The target was UPF0102 protein IW254_000849 from Corynebacterium.

Target sequence: MSTHTADLGVTGERIARQFYEDGGFKLIDANYRSKAGEIDLIVGSDPGSGPANVVFVEVKTRRGRGFGTVESVSHRKMARMRKVAAEWLRGKPLVDVRFDVVEVLIRDHDDHAQLRVFQGVDDGSC

Starting minibinder sequence: MPLRTREELRARLAASLARAREAVERGGPGIVPLPFERDGVIHVRVLFIDDPEAAARELERRIR

Predicted structure:
């Protein structure tokens, strides 16, 4: 009998976390909140020399048919994410920072899920 | 995190299956992300595994 995603109670954030952990990152924080907003996942890795790498991750979970529009990280949302990240970084050692967006598609009857990972998202505007 | 060779993909899969096996032994779901890159975007098919034999069968299937 195949395991169904809904029967396991698995969230898109947990799936995204596993993807990063398999890639050698460790969870630093989940659902970080400040007065500027929220960051779904903060993960990091230490290369052994130079600054540690920290990735701030936005997780977008959808159930049902398919992925939505991937450009859902607007200029305003990127600005908010950068402000929240700056608050998290206050008082911490120098780190290399990256922002990622992960889209997670979970279908009720599937025994698997799908992700699309957009690494290094930058709105590029001035 | 480029996914460039079959050996790198196999090493990733083996590590993921080992971690999933540990999760199943502790009563949780095994979550196995299978990443690949297309057009500069990482796509991931995620398998949910509820026993170690399913993990082993999946590994053998992917080796071929």
């Amino acid at each position: 009998m195949s395991t169904h995603t809904a029967d396991l109670g698995v969230t898109g954030e947990r799936i995204a976390r596993q993807f990063y952990e398999d890639g050698g990152f460790k969870l630093i924080d989940a659902n970080y909140r400040s007065k500027a907003g929220e960051i779904d996942l903060i993960v990091g890795s230490d290369p052994g020399s130079g600054p540690a790498n920290v990735v701030f991750v936005e997780v977008k979970t959808r159930r049902g048919r398919g992925f939505g529009t991937v450009e859902s990280v607007s200029h305003r949302k990127m600005a908010r994410m950068r402000k929240v990240a700056a608050e998290w970084l206050r008082g911490k050692p120098l780190v290399d920072v990256r922002f990622d967006v992960v889209e997670v598609l979970i279908r009720d009857h599937d025994d698997h899920a799908q992700l699309r990972v957009f690494q290094g998202v930058d709105d590029g505007s001035c | 995190m480029p996914l460039r060779t079959r050996e790198e993909l196999r090493a990733r899969l083996a590590a993921s299956l080992a971690r999933a096996r540990e999760a199943v032994e502790r009563g949780g779901p095994g979550i196995v992300p299978l990443p690949f890159e297309r057009d500069g975007v990482i796509h991931v098919r995620v398998l949910f595994i509820d026993d170690p034999e399913a993990a082993a069968r999946e590994l053998e299937r992917r080796i071929r």

All structures and binding outcomes were predicted computationally, and none was measured.

Taken together, the binder edits Arg12 to Asn, Val41 to Trp and Leu47 to Arg appeared to strongly disfavor predicted binding. Strand residue Val41 had rested against target Phe118, whereas the other two only grazed the target. No reliable complex emerged. Tryptophan may have crowded the strand, but its effect was not isolated. The starting sequence remained the working design.

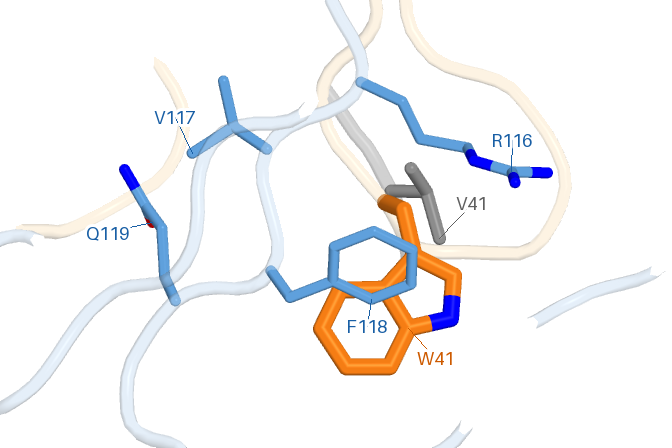
Val41 to Trp, with the old side chain gray, the new one orange and target Arg116, Val117, Phe118 and Gln119 blue. Each close-up shows one of several predicted models, with close polar atoms joined by dashes; a bond that most other predictions lack is treated as absent in the text.

The binder carrying Val24 to Lys was predicted to outperform the working design, and replaced it. Neither side chain at this first-helix position made steady target contact, so the gain had no direct explanation. Elsewhere, binder Ile31 and Phe48 gained backbone hydrogen bonds to target Gln18 and Asp111, respectively.

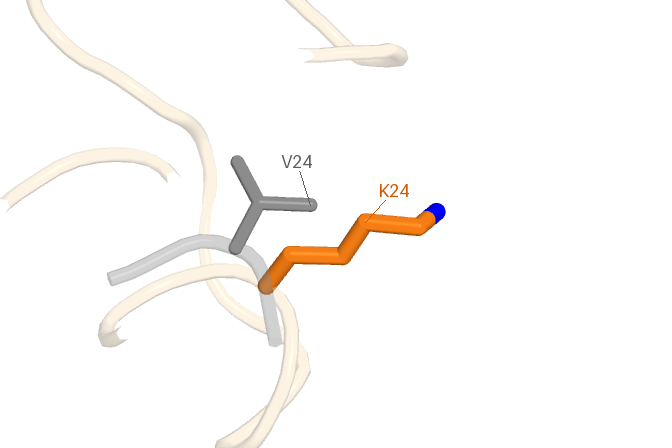
Val24 to Lys, with no target residue close enough to draw.

For the design combining Pro35 to Ala, Val41 to Ile and Val46 to Leu, the result was a large loss in predicted binding. Strand residue Val46 had paired its backbone with target Ala113 and packed against target Ile15. The variant could not be docked confidently, possibly because larger side chains at 41 or 46 disturbed the strand's fit.

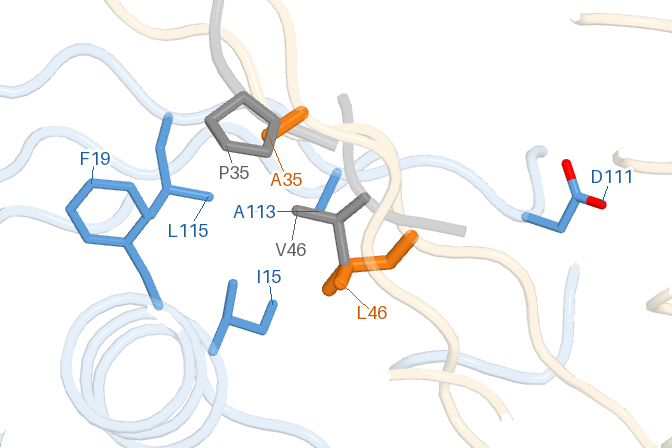
Val46 to Leu and Pro35 to Ala, with target Ile15, Phe19, Ala113 and Leu115.

With Arg4 to Ile, Arg6 to Pro and His43 to Arg, the binder was predicted to hold the target less firmly. Positions 4 and 6 made no steady contact before or after. On the strand, Arg43 lay against target Arg116 as histidine had, but brought two positive charges together. Repulsion was plausible, although the other edits could have affected the fold.

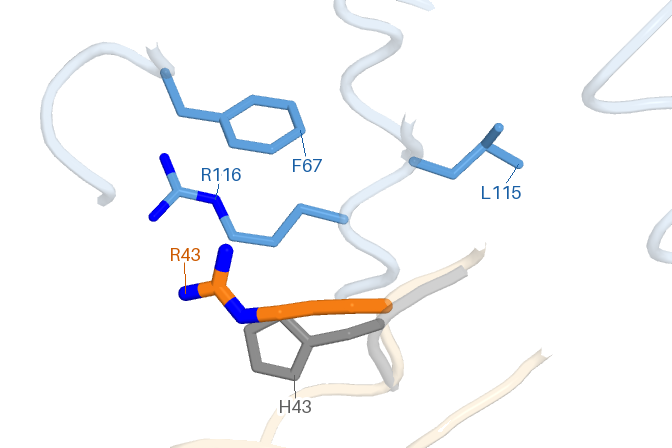
His43 to Arg, with target Phe67, Leu115 and Arg116.

As a pair, Arg19 to His and Val46 to Tyr appeared to weaken predicted binding greatly. From the first helix, Arg19 had formed salt bridges with target Glu21 and Asp22 and a hydrogen bond to the Glu21 backbone. The new binding mode was uncertain. Shorter, mostly neutral histidine probably served these acids poorly, and tyrosine may have overfilled the valine's site.

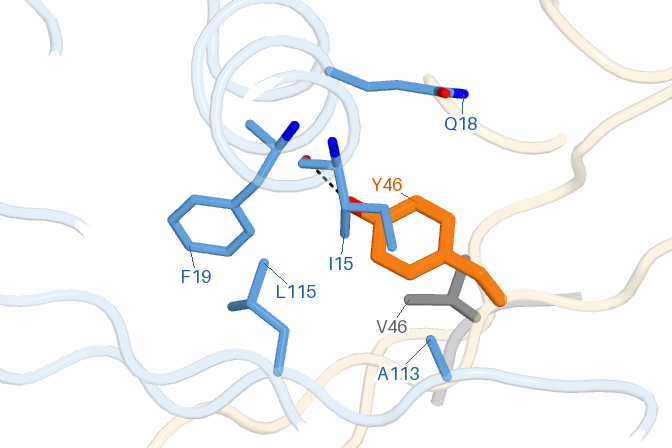
Val46 to Tyr, with target Ile15, Phe19, Ala113 and Leu115.

The design carrying Arg19 to Ile and Pro33 to Arg fell far below the working design in predicted binding, and yielded no dependable complex. Isoleucine could not supply the former salt bridges, while arginine added bulk and charge where strand residue Pro33 had met target Gln18. Either could have contributed.

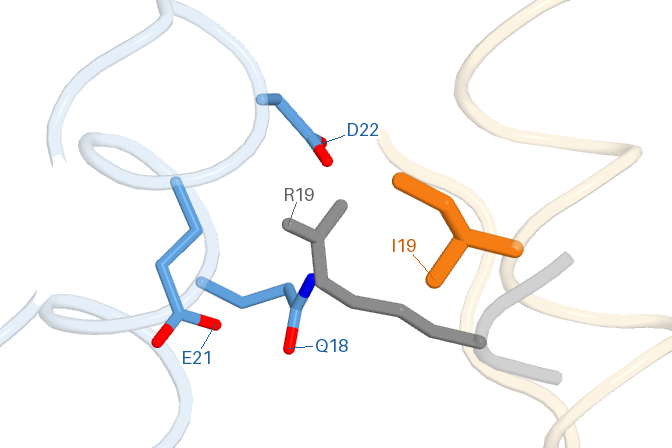
Arg19 to Ile, with target Gln18, Glu21 and Asp22.

When Arg19 to Tyr, Ile31 to Val and Phe48 to Trp were examined together, the result was a large predicted loss. Loop residue Ile31 had packed against target Val10, Arg14 and Gln18, while Phe48, just beyond the pairing strand, had nestled among target Thr5, Val10, Ile15 and Asp111 through Ala113. With three contact sites altered and no reliable placement, the cause remained unresolved.

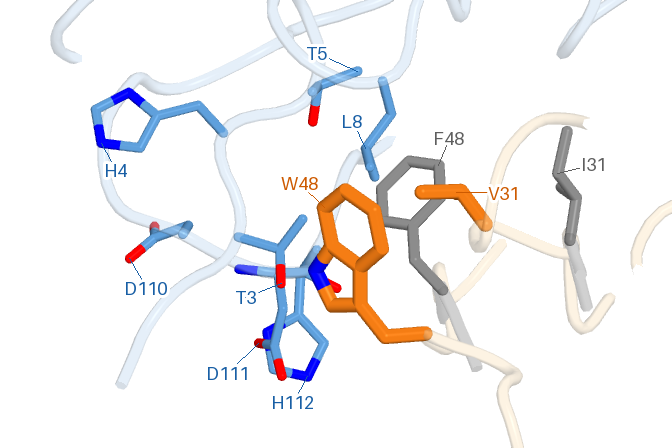
Phe48 to Trp and Ile31 to Val laid onto the earlier pose, with target Thr5, Leu8, Asp111 and His112.

With Arg19 to Gln alone, the binder was expected to hold the target less firmly, and its position became uncertain. Glutamine can donate hydrogen bonds but is shorter and uncharged, suggesting that target Glu21 and Asp22 favored arginine's charge, reach or both.

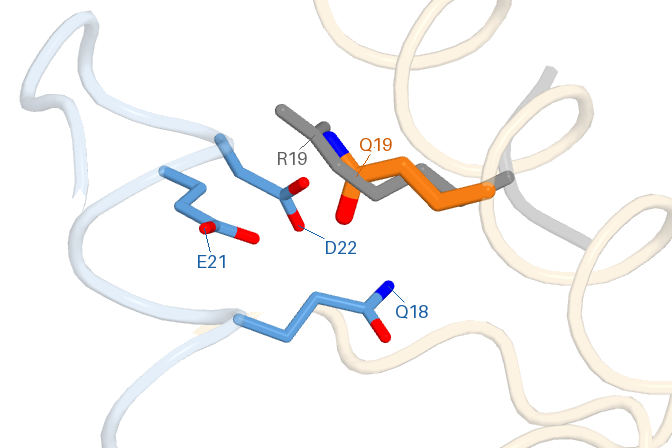
Arg19 to Gln laid onto the earlier pose, with target Gln18, Glu21 and Asp22.

Jointly, Ser16 to His and His43 to Ser appeared to strongly disfavor modelled binding. Helix residue Ser16 had hydrogen-bonded to target Asp22, and His43 had leaned on target Arg116. New contacts could not be assigned, but histidine may have been too bulky for the first site, or serine too small for the second.

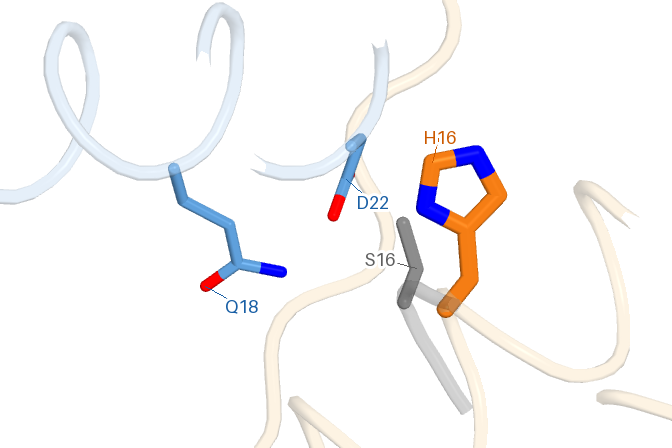
Ser16 to His laid onto the earlier pose, with target Gln18 and Asp22.

The binder carrying Ile31 to Met, Arg45 to Gln and Leu47 to Ala was predicted to underperform the working design by a wide margin. No convincing complex formed. Flexible methionine may have fitted the target helix less well than branched isoleucine, or the strand may have missed Arg45's packing against target His112.

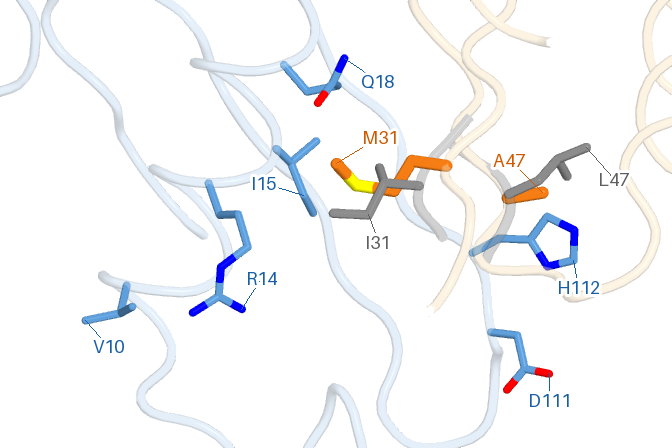
Ile31 to Met and Leu47 to Ala, with target Val10, Arg14, Gln18 and His112.

For Ala15 to Gly, Arg19 to Lys and Pro33 to Lys, the computed result was a large loss, with no trustworthy placement. The original residues had together covered target Gln18, Glu21 and Asp22. Keeping a positive charge at 19 did not suffice in this combination, in which glycine may also have loosened the binder's helix.

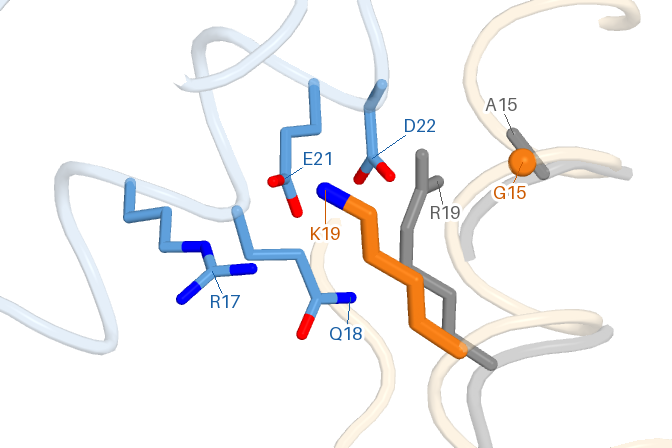
Arg19 to Lys and Ala15 to Gly laid onto the earlier pose, with target Gln18, Glu21 and Asp22.

With Phe48 to Leu, the binder was predicted to hold the target far less firmly, and could not be positioned reliably. Because leucine is also hydrophobic, this single edit suggested that the site among target Thr5, Ile15 and His112 favored the size and flat shape of the phenyl ring.

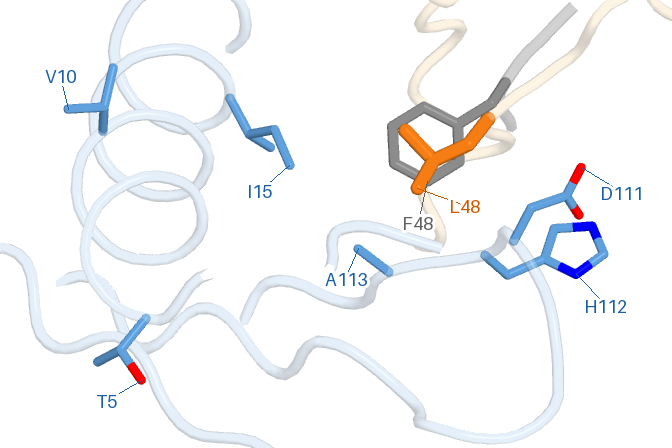
Phe48 to Leu, with target Thr5, Val10, Ile15 and His112.

Taken together, Ala11 to Arg and Arg12 to Phe appeared to favor predicted binding, and both first-helix edits entered the working design. Position 11 made no steady contact either way. Phe12 lost arginine's hydrogen bond to the backbone of target Phe19 but still packed against target Phe19, Asp22 and Gly23. An aromatic ring may have suited this partly nonpolar patch, although neither edit was tested alone.

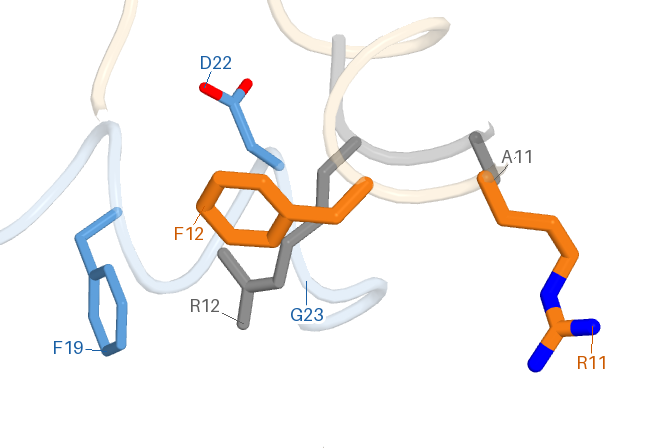
Arg12 to Phe and Ala11 to Arg, with target Phe19, Asp22 and Gly23.

The design carrying Pro35 to Ala, Leu47 to Ser and Phe48 to Leu greatly underperformed the working design in predicted binding, and lacked a well-defined complex. Pro35 and Leu47 had only brushed target Phe19 and His112, respectively. Removal of the well-packed Phe48 ring, already costly alone, was the likeliest cause.

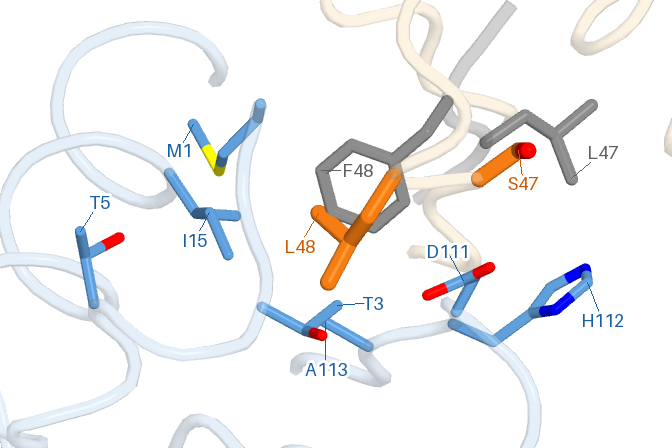
Phe48 to Leu and Leu47 to Ser, with target Thr5, Ile15, Asp111 and His112.

Examination of Ile49 to Gly showed a large loss in computed binding. Neither residue at this loop position touched the target steadily, and a new contact between binder Leu3 and target Phe19 did not explain the loss. Glycine may have made the loop bearing Phe48 too flexible.

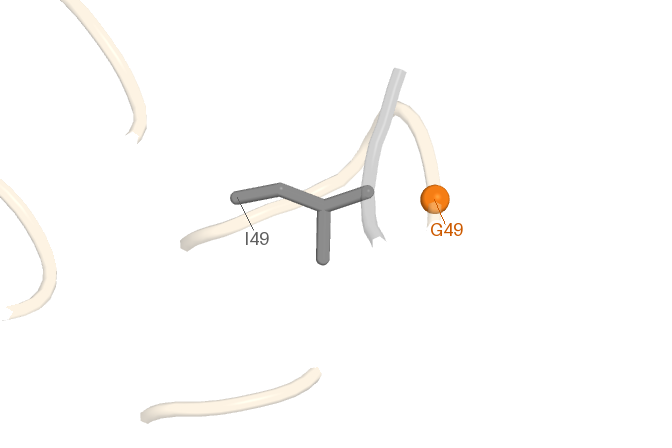
Ile49 to Gly, with no target residue close enough to draw.

With Pro33 to Ala, Pro35 to Ala and Leu47 to Ser, the binder was predicted to hold the target far more firmly, and all three edits were kept. These strand positions only skimmed the target before and after. Elsewhere, binder Ser16 and Arg19 gained packing against target Asp22, and binder Phe48 against target Ile15, while some contacts disappeared, including binder Pro29 with target Leu8. Removing prolines may have let the first strand adopt a more regular shape, but no edit could be credited individually.

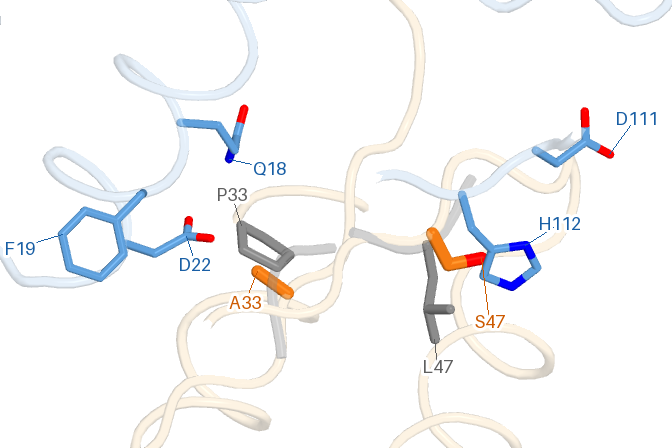
Pro33 to Ala and Leu47 to Ser, with target Gln18, Phe19, Asp22, Asp111 and His112.

This design was the best overall, with far better predicted binding than the start and a confidently modelled interface. It carried Ala11 to Arg, Arg12 to Phe, Val24 to Lys, Pro33 to Ala, Pro35 to Ala and Leu47 to Ser.

Final sequence: MPLRTREELRRFLAASLARAREAKERGGPGIVALAFERDGVIHVRVSFIDDPEAAARELERRIR

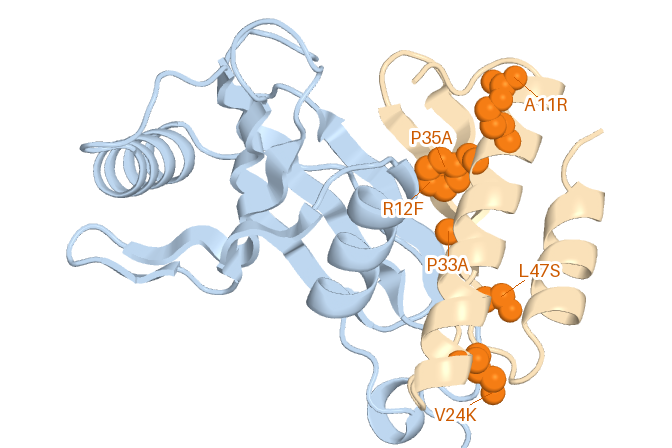
The whole final complex, with the target pale blue, the binder pale orange and side chains that differ from the start as orange spheres.

Overall, the predictions favored a binder strand whose Ile42, Val44 and Val46 paired with the backbones of target Val117, Leu115 and Ala113, while their branched hydrophobic side chains met target Phe19 and Ile15. They favored phenylalanine at binder position 48, with Ile31 lying against target Arg14 and Gln18. On the binder helix, the preferred combination was aromatic Phe12 against target Phe19, small polar Ser16 at target Asp22, and long, positive Arg19 bridging target Glu21 and Asp22. Small residues at 33, 35 and 47 were favored as a set.

The predictions argued most directly against glutamine at 19, leucine at 48 and glycine at 49. On the weaker evidence of combined edits, they also favored avoiding larger side chains at 16, 41 and 46, and a positive charge at 43 beside target Arg116.